A tyrosine on a target helix, flanked by acidic residues, is the landmark of this site on a bacterial rhodanese-related sulfurtransferase. All structures and binding effects described here are computed, and none has been measured.

Target sequence: MSELRKAVDQFWSDLKDGRNNIISCEQLNQAIENNYPLYLLDIRKPEDYAEKHIDGAINVPWVEVGDYLDDFPKDEKIIVICYTGQTAGQTVALLRLLGFDACSLKGGMSCEQAFLPLKASCAS

Starting minibinder, 66 residues: NAAERLRRIARRPGMKPEHRVRLLRGYVLAGEYREPLLEILAEIIREVEDPEDRRTAIEAYERAAQ

The binder's second helix lies against that tyrosine, target Tyr68, while its first helix reaches target Gly56 and Ile58. Mutations are always in the binder, and each design is compared with the parent sequence, the best one so far.

## Design 1: positions 27 and 29

Tyrosine 27, hydrogen-bonded to the target's Gly56 backbone, goes to isoleucine, and leucine 29, against target Pro46 and Ala50, to phenylalanine. With both mutations, the binder likely ranks below the parent sequence. No reliable pose emerges, so the lost hydroxyl is only one possible cause.

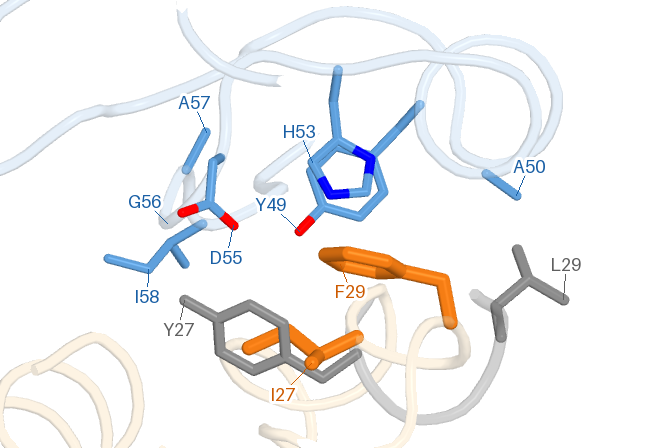
Tyrosine 27 to isoleucine and leucine 29 to phenylalanine on the parent's pose, old side chains gray and new orange, with target residues including Ala50 and Gly56 blue. Here and below, any dashes link polar atoms that lie close in one sampled model; the text counts only contacts that most of the models share.

## Design 2: position 23

Leucine 23 to valine shortens a side chain resting on target Tyr68. The binder ends up binding worse in the prediction. Its placement is uncertain, but valine may fall short of the ring, and it suits helices less well.

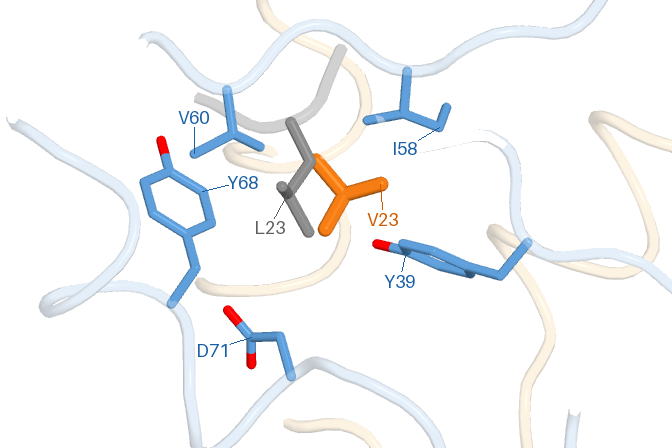
Leucine 23 to valine, with target Ile58, Val60 and Tyr68.

## Design 3: positions 26 and 30

Glycine 26, grazing target Tyr49 and Asn59, changes to tyrosine, and alanine 30, against target Ala50, to methionine. Of parent and variant, the better predicted binder is the parent. The variant cannot be placed confidently, and this face of the helix may lack room for large side chains.

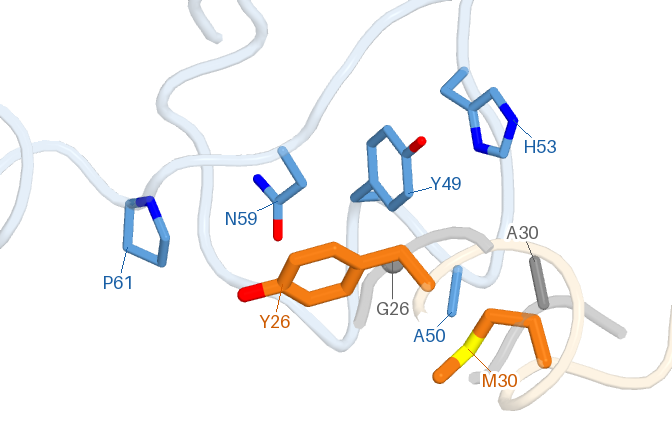
Glycine 26 to tyrosine and alanine 30 to methionine, with target Tyr49, Ala50 and Asn59.

## Design 4: position 23

Leucine 23 to arginine puts a charge at the contact with target Tyr68. Introducing it decreases predicted affinity. There is no dependable pose, though the result suggests a preference for nonpolar packing here, despite the acids nearby.

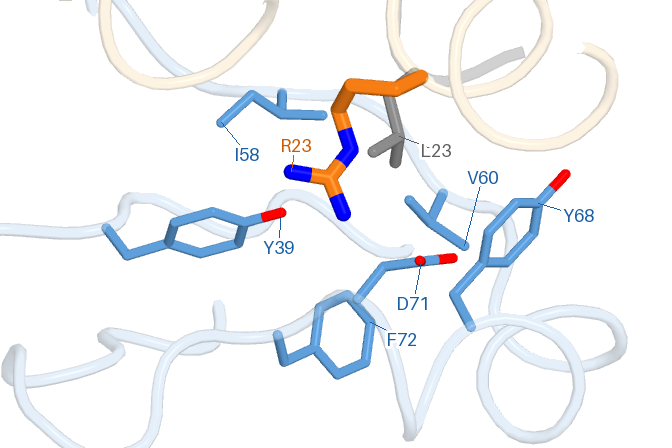
Leucine 23 to arginine on the parent's pose, with target Tyr68 and Asp71.

## Design 5: positions 5, 23, 29 and 32

Arginine 5, against target Gly56, goes to glutamate. Leucines 23 and 29 and glutamate 32, which meet target Tyr68, Pro46 and His53 respectively, all go to lysine. The binder likely ranks below the parent sequence. Its contacts are unresolved, but charging two packing leucines is a plausible cost.

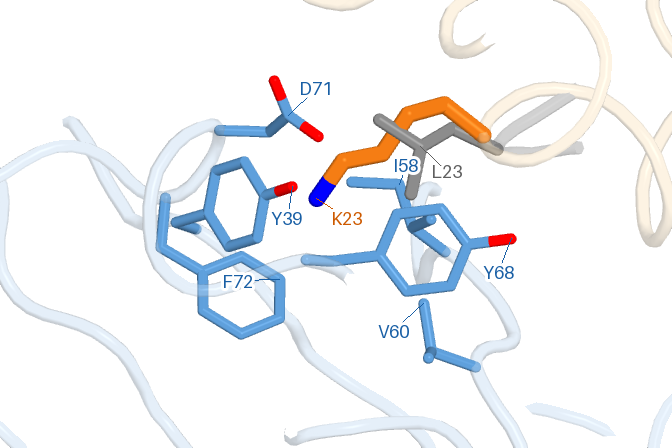
Leucine 23 to lysine on the parent's pose, with target Tyr68 and Phe72.

## Design 6: positions 2, 5, 29 and 32

Alanine 2 and arginine 5 change to histidine, leucine 29 to methionine and glutamate 32 to tyrosine. Ala2 has no stable partner, while the others touch target Gly56, Pro46 and His53 respectively. Modelled binding ends up worse. Without a trustworthy pose, no single mutation can be blamed.

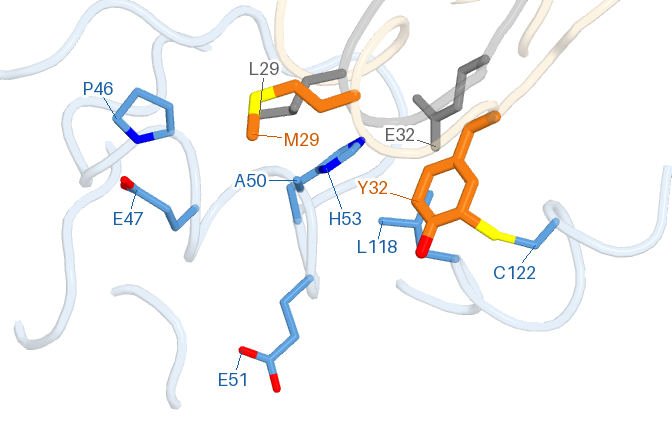
Leucine 29 to methionine and glutamate 32 to tyrosine, with target Pro46, Ala50 and His53.

## Design 7: position 30

Alanine 30 to isoleucine enlarges the side chain facing target Ala50. Of the two sequences, the parent is expected to bind better. The new geometry is uncertain, but crowding would fit both this result and the earlier methionine.

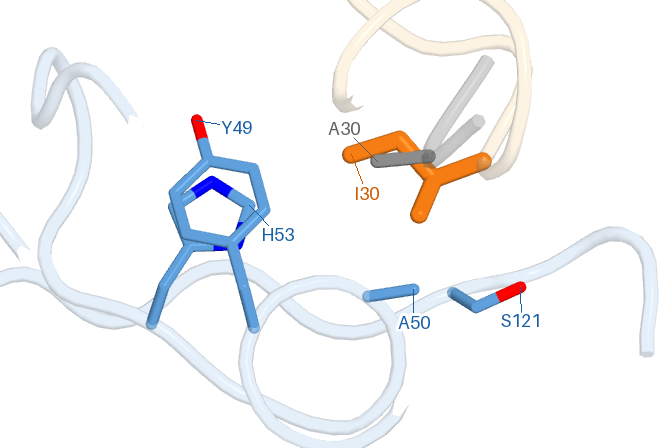
Alanine 30 to isoleucine, with target Tyr49, Ala50 and His53.

## Design 8: positions 19 and 26

Histidine 19, which touches target Tyr68 and hydrogen-bonds to target Asp71, goes to isoleucine. Glycine 26, near target Tyr49, goes to leucine. Introducing the pair lowers computed affinity. No clear pose results, and either the missing hydrogen bond or the added bulk could be responsible.

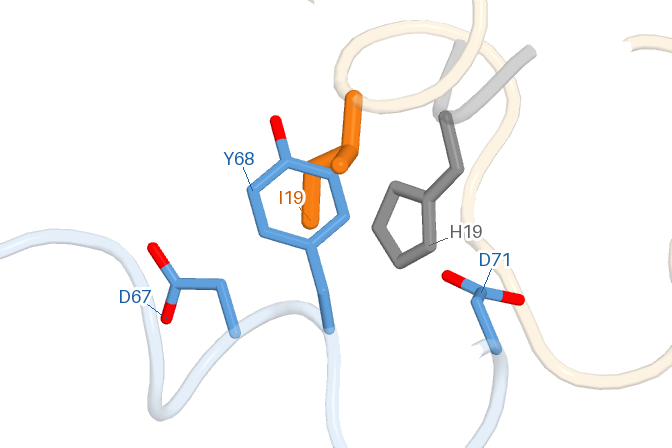
Histidine 19 to isoleucine on the parent's pose, with target Asp67, Tyr68 and Asp71.

## Design 9: positions 2 and 23

Alanine 2, without a steady contact, goes to glutamate, and leucine 23, on target Tyr68, to arginine. With these, the binder likely ranks below the parent sequence. The pose is unresolved, but the arginine, already unfavorable alone, is the natural suspect.

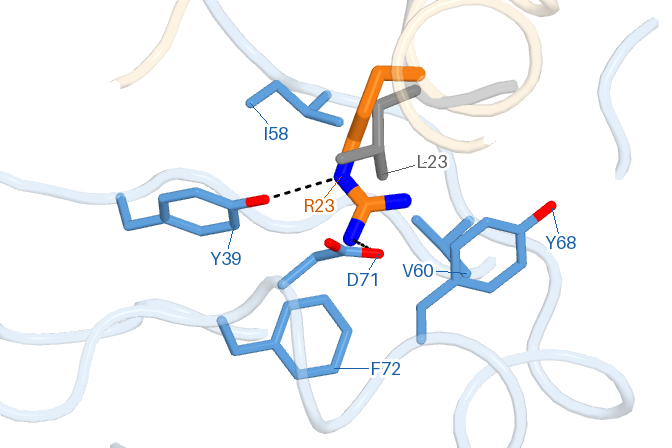
Leucine 23 to arginine, with target Ile58, Tyr68 and Phe72.

## Design 10: position 33

Tyrosine 33 to glutamine alters a loop residue hydrogen-bonded to target Asp55. The binder is predicted to end up binding worse. Glutamine can also donate a hydrogen bond but may lack the reach, an idea no reliable pose is available to check.

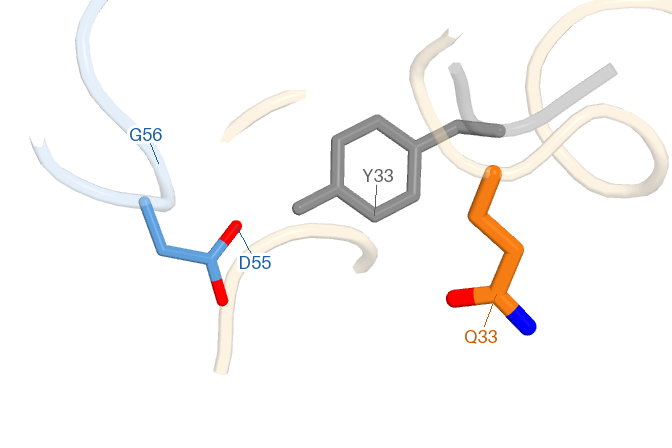
Tyrosine 33 to glutamine, with target Asp55 and Gly56.

## Design 11: position 8

Arginine 8 to lysine changes a first-helix residue with no lasting target contact. Of the two, the better predicted binder is the variant, which becomes the parent sequence. Lys8 forms a salt bridge with target Glu76, while binder Arg12 loses its hydrogen bond to the target's Asp71 backbone. Since the charge is unchanged, the gain probably reflects side-chain geometry.

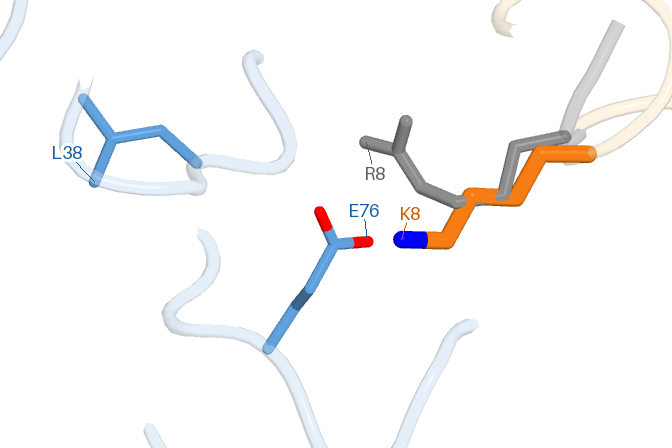
Arginine 8 to lysine, with target Leu38 and Glu76.

## Design 12: positions 5, 8, 9 and 32

The mutations are arginine 5 to phenylalanine, lysine 8 to arginine, isoleucine 9 to tyrosine and glutamate 32 to asparagine. In this parent, Arg5 and Lys8 pair with target Glu76, and Arg5 also bonds to the target's Leu38 backbone. Ile9 touches target Ile58, and Glu32 bonds to target His53.

Introducing all four sharply decreases predicted affinity. No dependable pose remains, and disrupted pairing with target Glu76 may contribute.

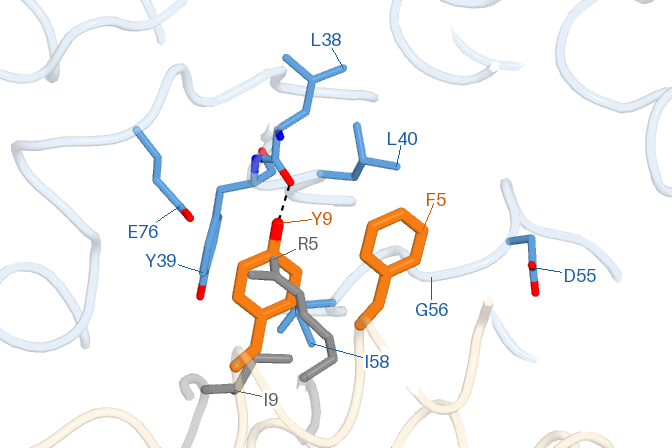
Arginine 5 to phenylalanine and isoleucine 9 to tyrosine, with target Leu38, Ile58 and Glu76.

## Design 13: positions 9, 15, 19 and 27

Isoleucine 9, on target Ile58, and methionine 15, on target Asp71, both go to leucine. Histidine 19, against target Tyr68 and Asp71, goes to lysine, and tyrosine 27, against target Gly56 and Ala57, to proline. With these mutations, the binder likely ranks far above the parent sequence, and all four carry forward.

The pose shifts. Leu9 and Leu15 both lie against target Tyr68, Lys19 forms a salt bridge with target Asp67, and Pro27 only brushes target Tyr49. Binder Arg5 gains packing against target Tyr39 and Ile58, while binder Arg22 leaves target Tyr68. Surrounding that ring with leucines may explain the gain, but no mutation is tested alone.

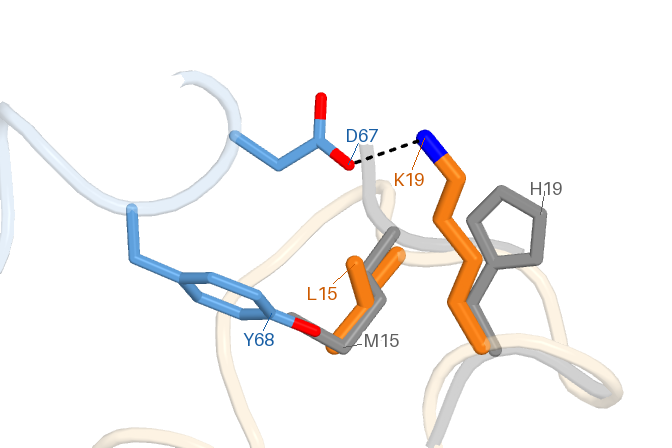
Histidine 19 to lysine and methionine 15 to leucine, with the old binder laid onto the new pose beside target Asp67 and Tyr68.

## Design 14: positions 27 and 30

Proline 27, lightly touching target Tyr49, returns to tyrosine, and alanine 30, on target Ala50, goes to serine. Predicted binding ends up far worse. Yet Tyr27 rests on target Tyr49 and bonds to the target's Asn59 backbone, and Ser30 keeps alanine's contact. Binder Leu29 trades target Pro46 for Ala50, but the contacts do not readily explain so large a drop.

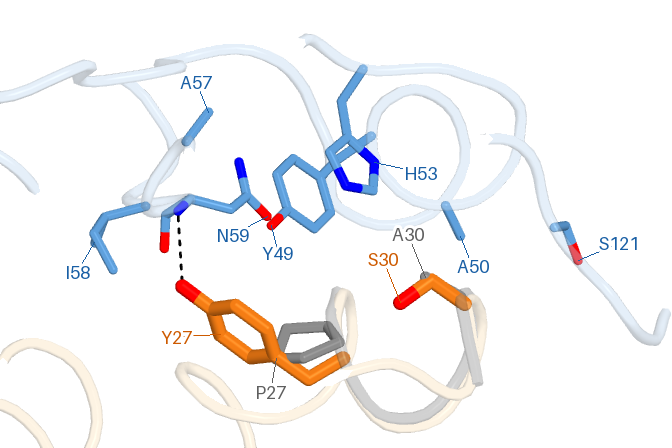
Proline 27 to tyrosine and alanine 30 to serine, with target Tyr49, Ala50 and Asn59.

## Design 15: positions 12 and 25

Arginine 12, which pairs with target Asp71 and bonds to the target's Asp67 backbone, goes to alanine. Arginine 25, which touches target Pro46 and pairs with target Glu47, goes to methionine. Of the two sequences, the variant is the better modelled binder and becomes the parent.

Ala12 hardly meets the target, Met25 keeps the Pro46 contact, and binder Leu9 now reaches target Phe72. Exposed salt bridges often contribute little, so closer nonpolar packing may outweigh their loss.

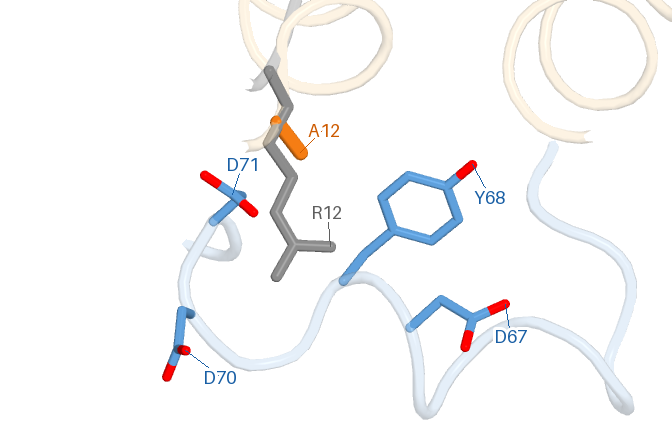
Arginine 12 to alanine, with target Asp67, Tyr68 and Asp71.

## Design 16: positions 5 and 33

Arginine 5, engaging target Leu38, Tyr39, Ile58 and Glu76, goes to isoleucine. Tyrosine 33, now only skimming target Tyr49 and Gly56, goes to serine. Introducing both greatly reduces expected affinity. The pose is uncertain, but Arg5 has more to lose and is the likelier cause.

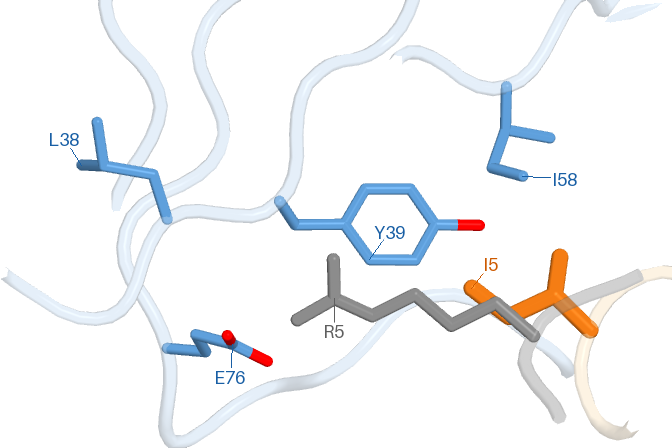
Arginine 5 to isoleucine, with target Leu38, Tyr39, Ile58 and Glu76.

## Design 17: positions 5, 9, 26 and 60

Arginine 5, with the same partners, goes to tyrosine, and leucine 9, against target Tyr68, Asp71 and Phe72, to isoleucine. Glycine 26, near target Tyr49, goes to alanine, and alanine 60, without a steady contact, to leucine. The binder likely ranks far below the parent sequence. It cannot be placed reliably, perhaps because two first-helix anchors change together.

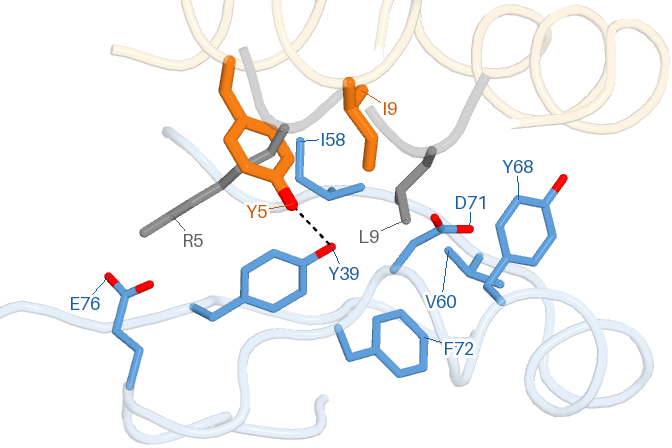
Arginine 5 to tyrosine and leucine 9 to isoleucine, with target Tyr39, Tyr68, Phe72 and Glu76.

## Design 18: position 5

Arginine 5 to methionine replaces the group bonded to target Glu76 and the target's Leu38 backbone. The binder ends up with far worse predicted binding. Met5 still lies against target Tyr39 and Ile58 but makes neither polar interaction, suggesting that packing alone is insufficient here.

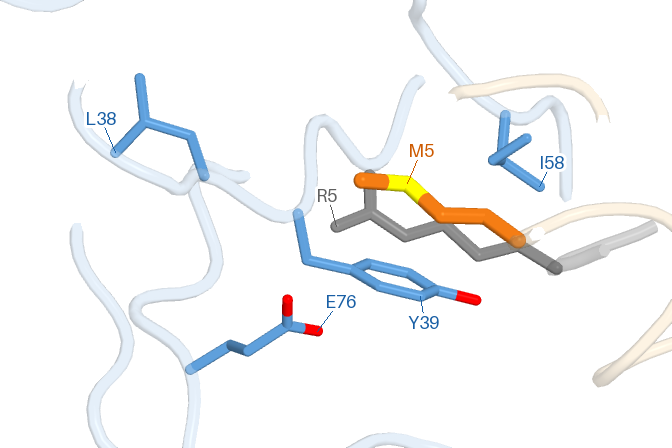
Arginine 5 to methionine, with target Leu38, Tyr39, Ile58 and Glu76.

## What the predictions favor

Design 15 is the best overall, predicted to bind far better than the start: NAAERLRKLARAPGLKPEKRVRLLMGPVLAGEYREPLLEILAEIIREVEDPEDRRTAIEAYERAAQ

It carries Lys8, Leu9, Ala12, Leu15, Lys19, Met25 and Pro27.

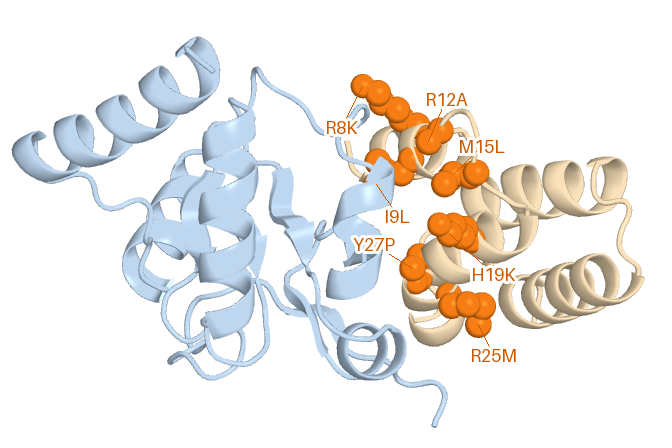
The final complex, target pale blue and binder pale orange, with side chains that differ from the start as orange spheres.

The predictions favor arginine at binder position 5, where it combines packing on target Tyr39 and Ile58 with bonds to target Glu76 and the Leu38 backbone. They favor leucines at binder positions 9, 15 and 23 around target Tyr68, although only position 23 is tested alone. Binder Met25 and Leu29 cover target Pro46, and the small Ala30 meets target Ala50.

Around this packing, binder Lys19 and Arg22 pair with target Asp67 and Glu64, and binder Glu32 bonds to target His53. Lysine is favored at position 8, though it ends up against target Asp71, without its earlier salt bridge.

The predictions argue against replacing Arg5, shortening or charging Leu23, and enlarging Ala30. With less certainty, since those mutations come only in groups, they also favor keeping the binder's Gly26 and Pro27.